# Side-chain replacements in a minibinder against MutT

The starting design is a 72-residue minibinder with two helices, both resting against the target, the NUDIX-family 8-oxo-dGTP pyrophosphatase MutT from Actinomycetes. All structures and binding outcomes here are in silico predictions, not measurements.

Target sequence: MASSSPSSSPSSSPVSSPSLPPRVRVAAYVIRRHPSPALLVFDQPAFPEAGTQVPAGGVAPGEDPERAVLREVAEETGLTGARVVRRIAVDGRPHPETGQPRLTTYLLLEAPPEGPEEWEHRVDGDGGDAGMRFVCRFVPLPLAHPLADAQDAHLRRVDQGRAAQREAAGRGRPDEARPLS

Starting binder sequence: QEEELSKSEQEELEELYREEFLKLFKKKLKRLIKKLKKELKKASSKESKKEAIKSFKREFYRMIGFALREFN

The two are predicted to dock like this:
Amino acid sequence: MASSSPSSSPSSSPVSSPSLPPRVRVAAYVIRRHPSPALLVFDQPAFPEAGTQVPAGGVAPGEDPERAVLREVAEETGLTGARVVRRIAVDGRPHPETGQPRLTTYLLLEAPPEGPEEWEHRVDGDGGDAGMRFVCRFVPLPLAHPLADAQDAHLRRVDQGRAAQREAAGRGRPDEARPLS
Amino acid sequence: QEEELSKSEQEELEELYREEFLKLFKKKLKRLIKKLKKELKKASSKESKKEAIKSFKREFYRMIGFALREFN
């Protein structure tokens, strides 16, 4: 398997002319914790070359990023009932194929504990991918393989938040820190 | 600003992003077609020509898969 997107474009291109500001997007780290942490990803059977990805899409001007990310998860995977936990990072990577400037906010979501491990979904809505088949699945964390478009770049911040929560919980007991070191 | 754009202004901005994306997409597609033409001229066998076309399709479908998701 090829490594994650080999973007050759630098993320900090100068913007001194009257070009459009970066396109504002969201991406979702949807985690299901039962029985153990797993990340929602999908593949496109018609376009396997696009690689494994997380739900993502544009934020309409004035649209709240939390609302946008829930909408994208539902449209692209059919998963409803997820809850936004917090924002993880803002990523300035340009579009991997065209170089169009983007700012992507990654948000952490918690999935409902019930539901299938893998399913097919036809993308809803009226966007360009409407009617496409996505193969969605929850994959164990940590990931065995990188995601396209460097979408795995901020997963460590999910782990850091979780490790901090585990250490805080462990402080209520006389034991040492819980993470294996 | 703290003020939000009107709905019609939001739609206009989205169209501008779409137009710029398509311009950049067309530019990359032209580069891929040029690369394919060069590889077909270099190809000395039926197998080489098939591989060049297969490589072009792979890159093109990757572009399509990303492009369709960007403006969903």
């Amino acid at each position: 398997m090829a490594s994650s997107s080999p973007s050759s474009s630098p993320s900090s291109s100068p913007v001194s002319s009257p070009s459009l500001p970066p396109r504002v997007r969201v991406a979702a780290y949807v985690i299901r914790r039962h029985p153990s942490p797993a990340l929602l990803v999908f593949d496109q059977p018609a376009f396997p070359e696009a690689g494994t990805q997380v739900p993502a899409g544009g934020v309409a001007p004035g649209e709240d990023p939390e609302r946008a990310v829930l909408r994208e998860v539902a449209e692209e995977t059919g998963l409803t009932g997820a809850r936004v936990v917090r924002r993880i990072a803002v990523d300035g990577r340009p579009h991997p194929e065209t170089g169009q400037p983007r700012l992507t906010t990654y948000l952490l979501l918690e999935a409902p504990p019930e539901g299938p491990e893998e399913w097919e979904h036809r993308v809803d809505g009226d966007g360009g991918d409407a009617g496409m088949r996505f193969v969605c699945r929850f994959v164990p964390l940590p990931l065995a393989h990188p995601l396209a478009d460097a979408q795995d770049a901020h997963l460590r911040r999910v782990d850091q938040g979780r490790a901090a929560q585990r250490e805080a919980a462990g402080r209520g007991r006389p034991d040492e820190a819980r993470p294996l070191s | 600003q703290e003020e939000e754009l009107s709905k019609s202004e939001q739609e206009e901005l989205e169209e501008l992003y779409r137009e710029e994306f398509l311009k950049l997409f067309k530019k990359k597609l032209k580069r891929l077609i040029k690369k394919l033409k060069k590889e077909l001229k270099k190809a000395s066998s039926k197998e080489s020509k098939k591989e060049a076309i297969k490589s072009f399709k792979r890159e093109f479908y990757r572009m399509i898969g990303f492009a369709l998701r960007e403006f969903n």

The binder's first helix runs past target P61 and L20–R23 to the H95–Q100 loop. Its second helix lies against target F47, E49 and E97, and near its end binder R69 and E70 form salt bridges with target E76 and R23, respectively. Each round makes replacements in the current lead, initially the starting design, and is judged against it.

## Round 1: Y17I

Y17I, in the binder's first helix, leaves predicted binding about unchanged. Tyrosine lies along target L20–R23 and hydrogen-bonds to the backbone of P21 and P22. Isoleucine cannot make those bonds, but still touches target L20 and R23 and keeps the main-chain bond to Q100. Binder L13 also gains contact with target P21, which may offset the loss. The lead keeps tyrosine.

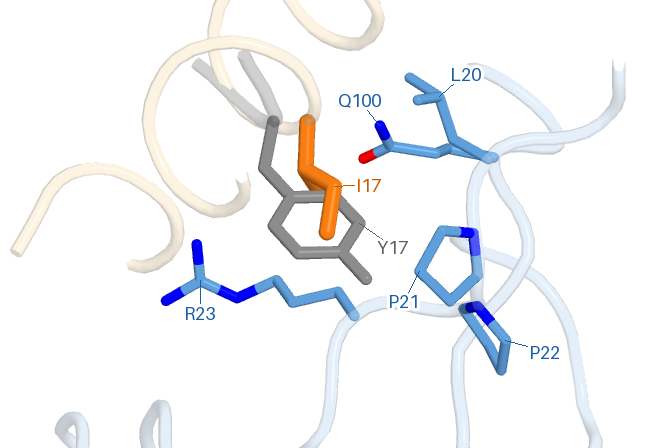
Y17I beside target L20–R23 and Q100, with the old side chain gray, the new one orange and target residues blue. Only one of the repeated predictions is pictured each time, with dashes for its possible hydrogen bonds; some don't hold up in repeat predictions, and the text doesn't count them.

## Round 2: E4M

E4M, in the binder's N-terminal loop, is predicted to be harmless. Neither glutamate nor methionine makes lasting contact with the target, so exchanging charge for a hydrophobic chain has little to act on. It is not carried forward.

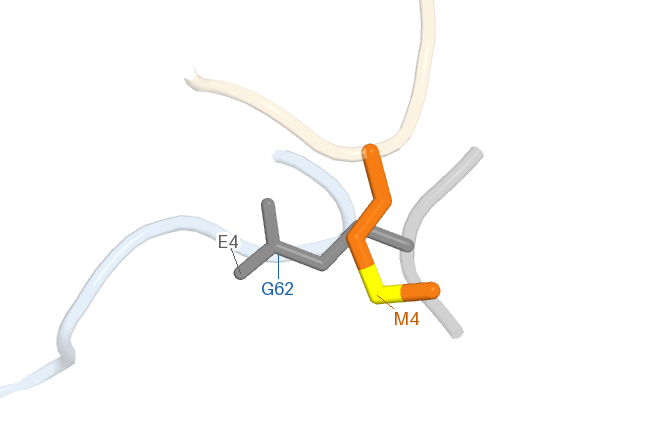
E4M with target G62.

## Round 3: E4I, M63A and G65R

Together, E4I, M63A and G65R are computed to be strongly unfavorable. In the lead, binder E4 is clear of the target, while on the second helix M63 leans on target E97 and G65 grazes Q44, F47 and A50. The variant has no reliably modelled placement, so its contacts cannot be read. Arginine might not fit where glycine sat, but no single replacement can be blamed. All are discarded.

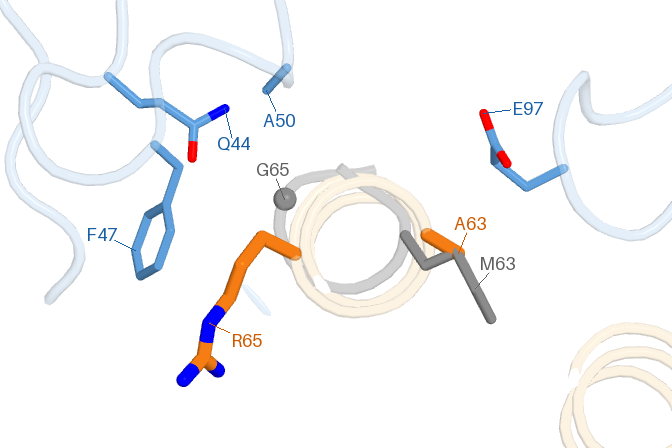
G65R and M63A with target Q44, F47, A50 and E97.

## Round 4: Y61R

Predicted binding is improved by Y61R, in the binder's second helix. Tyrosine rests against target F47 and E49. Arginine preserves both contacts, adding a salt bridge to E49 and a hydrogen bond to the backbone of target A46. Its long stem and charged tip probably suit this adjoining aromatic and acidic surface. The variant becomes the current lead.

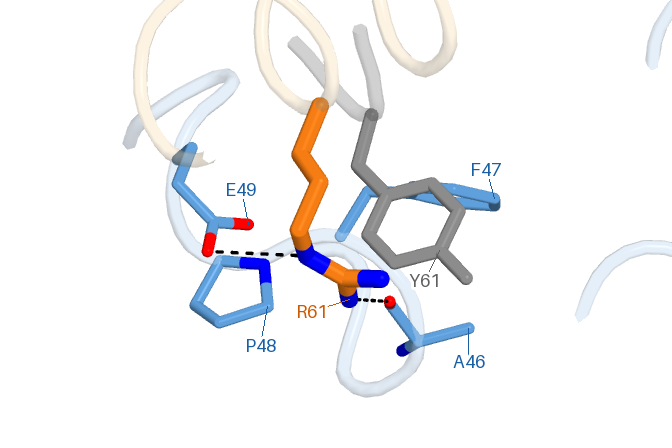
Y61R with target A46, F47, P48 and E49.

## Round 5: G65I

G65I is predicted to be harmful. Where the binder's glycine only brushes the target, isoleucine presses against F47, E49 and A50. However, binder R58, I64 and F66 lose their contacts with target E49, F47 and D149, respectively. The branched side chain seems to wedge its neighbors away, and glycine stays.

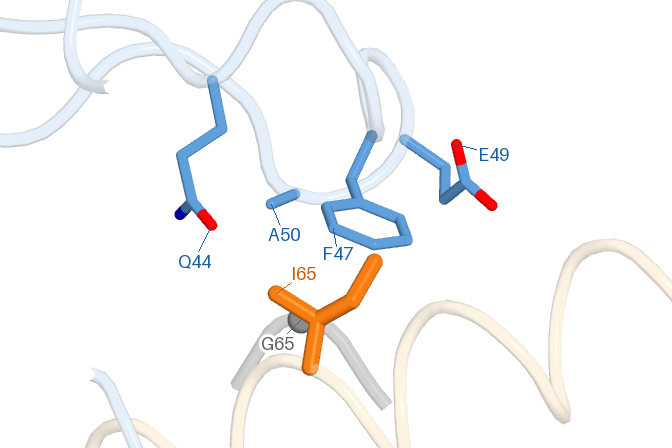
G65I with target Q44, F47, E49 and A50.

## Round 6: L24Y

With L24Y, in the binder's first helix, predicted binding is reduced. Leucine sits against target T98 and Q100, and tyrosine extends this contact to G99 and P101. The contacts alone do not explain the decline, though the ring may fit this loop less comfortably. Leucine is retained.

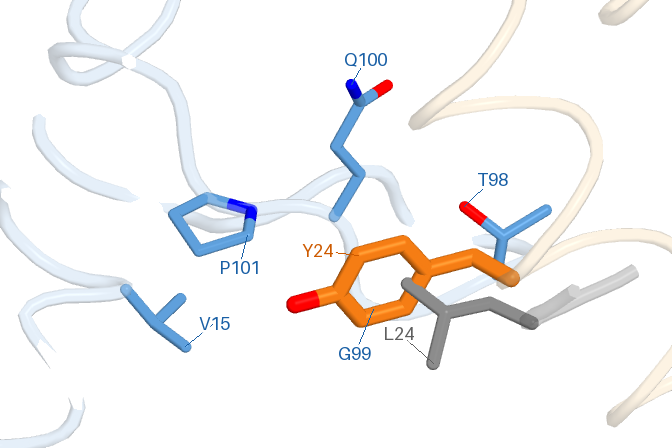
L24Y with target V15 and T98–P101.

## Round 7: Y17Q

Y17Q is computed to be favorable. In the current lead, the binder's tyrosine touches target L20 and R23 and hydrogen-bonds to the backbone of P21. Glutamine gives up L20 but bonds to the backbone of both P21 and P22. Further along the helix, binder K7 and E11 now meet target P61, and binder Q10 bonds to the backbone of target G62.

Since isoleucine was tolerated here, neither the ring nor its hydrogen bonds appear essential. A slimmer side chain that can still bond may let the helix settle better. Q17 joins R61 in the lead.

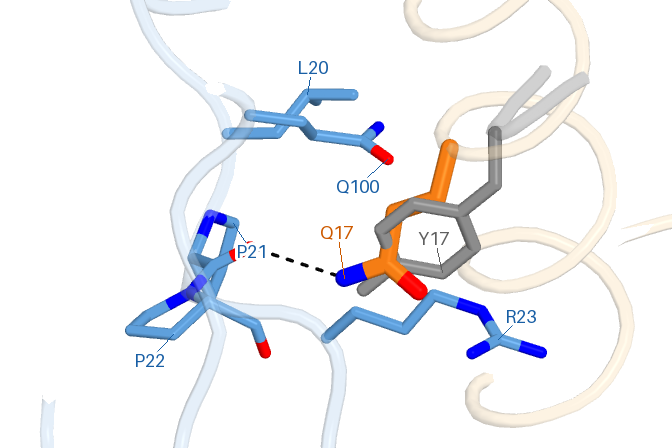
Y17Q with target L20–R23 and Q100.

## Round 8: E14G, K28M and E70P

The combination of E14G, K28M and E70P sharply reduces predicted binding. Glycine at binder position 14 loses contact with target P61. Methionine at 28 touches target E97 and T98 but lacks lysine's salt bridge and hydrogen bond to E97. Proline at 70 meets target G127, giving up glutamate's salt bridges to R23 and R25.

Charge pairing is thus lost on both helices, and glycine and proline also tend to destabilize helices. These effects cannot be separated, and the lead stands.

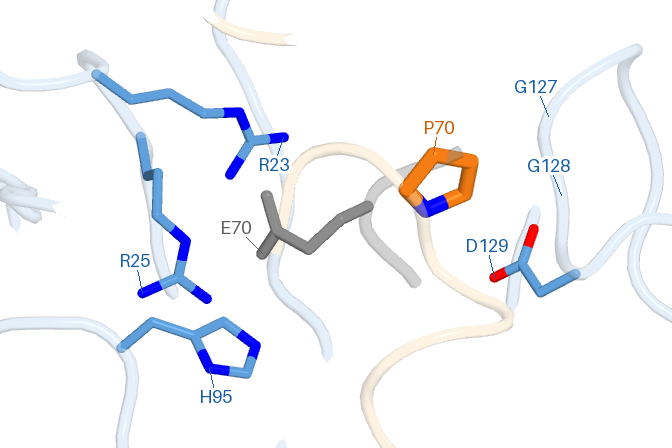
E70P with target R23, R25, H95 and G127–D129.

## Round 9: I64L

I64L, in the binder's second helix, makes no appreciable difference to predicted binding. Both isomers lie against target F47, whose ring seems to accept either hydrophobic shape. The lead keeps isoleucine.

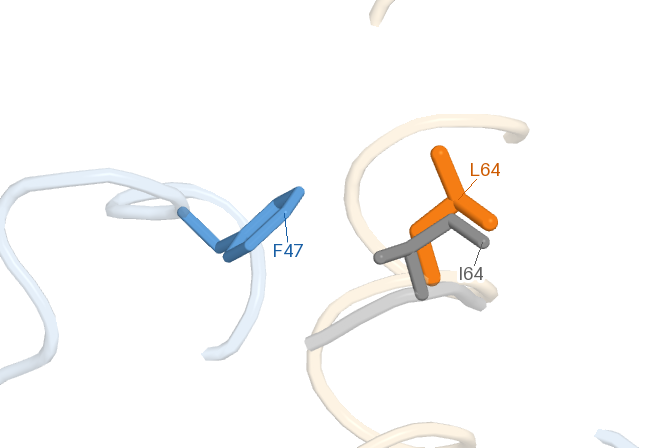
I64L with target F47.

## Round 10: E20Y

E20Y, in the binder's first helix, is computed to be unfavorable. Glutamate touches target L20 and hydrogen-bonds to Q100. Tyrosine touches both but makes no such bond, suggesting that added bulk is a poor substitute for the smaller polar group. Glutamate stays.

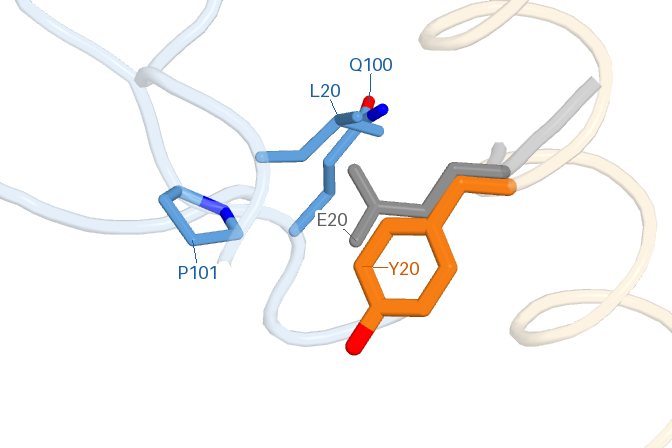
E20Y with target L20, Q100 and P101.

## Round 11: M63Q

M63Q is predicted to be very harmful. Glutamine keeps methionine's contact with target E97 and adds a hydrogen bond to it. However, binder K28 and R62 lose close contact with E97, K28 loses its bond to that residue's backbone, and acidic binder E59 ends up near the acidic E97. The new bond may come at the expense of a better surrounding arrangement. The replacement is dropped.

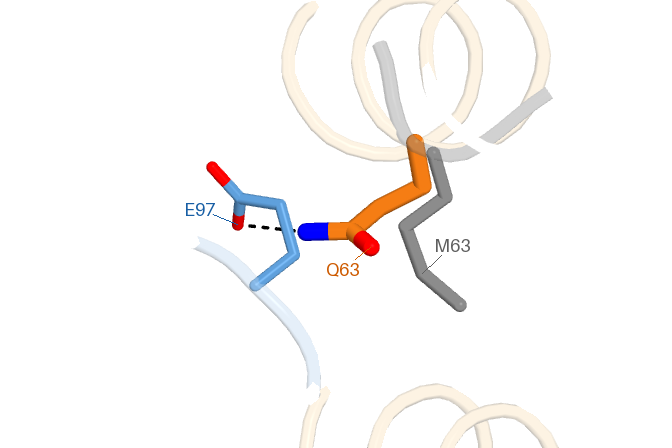
M63Q with target E97.

## Round 12: E59Q

Predicted binding is essentially unchanged by E59Q, in the binder's second helix. Glutamate has no persistent target contact in the lead, and glutamine only skims target E97, so removing this peripheral charge appears to matter little. The lead keeps glutamate.

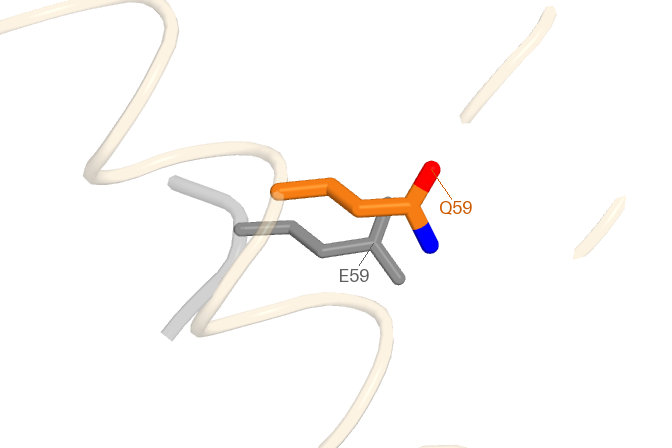
E59Q, with no target residue close enough to be drawn.

## Round 13: N72P

N72P, at the binder's C-terminus, is computed to be neutral. Asparagine touches target G127, whereas proline lies against G58 and A60. The terminal residue, outside the helix, seems able to trade one resting place for another. Asparagine is kept.

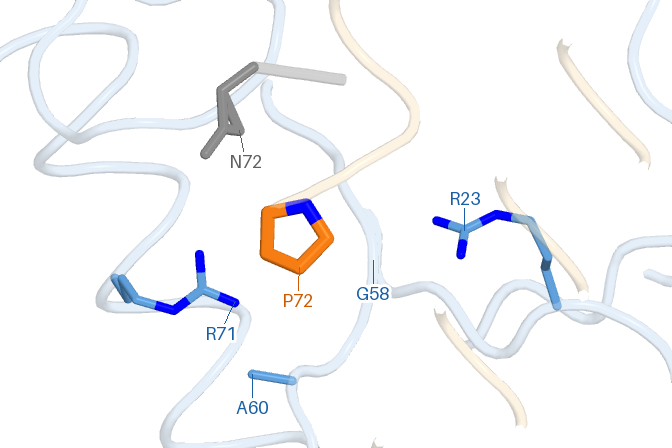
N72P with target R23, G58, A60 and R71, the old binder laid onto the new pose.

## Round 14: L24Q

L24Q lowers predicted binding. Glutamine holds leucine's contact with target T98 but loses Q100, and binder E20 also loses its hydrogen bond to Q100. Taken with the tyrosine result, this suggests that the site prefers a medium-sized aliphatic side chain. Leucine remains.

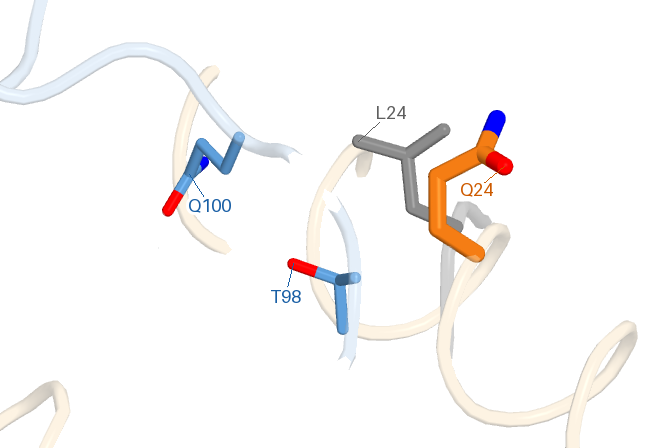
L24Q with target T98 and Q100.

## Round 15: L16E, M63A and G65A

As a set, L16E, M63A and G65A are predicted to be helpful. Glutamate at binder position 16 keeps leucine's contact with target L20. Alanine at 63 largely withdraws from target E97. Alanine at 65 rests on target F47, replacing glycine's main-chain hydrogen bond to Q44. Elsewhere, binder E20 loses its bond to target Q100 and binder K28 its bond to the E97 backbone, so neither is indispensable.

Alanine favors helices and may fill the space at 65 without isoleucine's crowding, but no replacement can be credited individually. The result also shows that M63A, part of the unfavorable set in round 3, is acceptable in this setting. All three enter the lead.

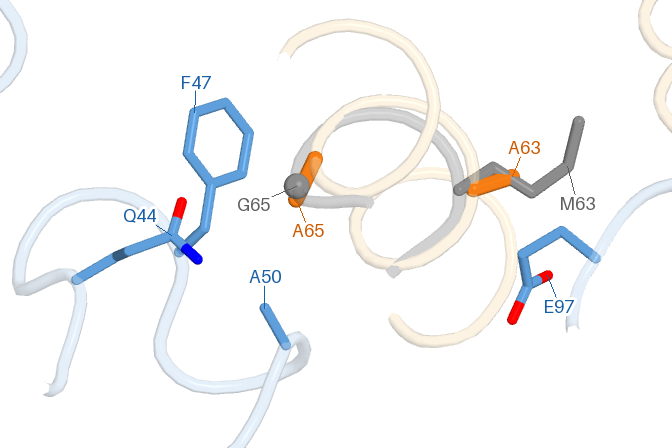
G65A and M63A with target Q44, F47, A50 and E97.

## The final design

The best design is the round 15 lead, carrying L16E, Y17Q, Y61R, M63A and G65A. Its predicted binding is greatly improved over the start, and its interface is modelled with confidence.

Final binder sequence: QEEELSKSEQEELEEEQREEFLKLFKKKLKRLIKKLKKELKKASSKESKKEAIKSFKREFRRAIAFALREFN

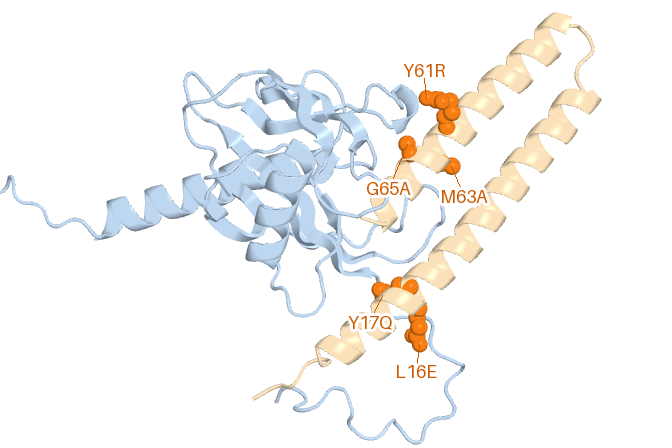
The whole final complex, with the target pale blue, the binder pale orange and the side chains that differ from the start as orange spheres.

## What the predictions favor against this target

On the binder's first helix, the predictions favor glutamine at 17 to engage the backbone of target P21 and P22, glutamate over tyrosine at 20, and leucine at 24 against target T98 and Q100. Binder F21 and F25 also cover that loop, though neither was varied.

On the second helix, they favor arginine at 61 beside target F47 and E49, isoleucine or leucine at 64 against F47, and a small residue at 65. Methionine or, in the final combination, alanine serves at 63. The final interface also retains salt bridges from binder K28 and R62 to target E97, binder R69 to target E76, and binder E70 to target R23, although none was tested alone.

The predictions argue against tyrosine at binder position 20, tyrosine or glutamine at 24, glutamine at 63, bulk at 65, and the combined E14G, K28M and E70P. Positions 4, 59 and 72 show little response to the single replacements tried. An extra contact is not enough in itself, and appears most useful when it complements the target's chemistry without displacing neighboring residues.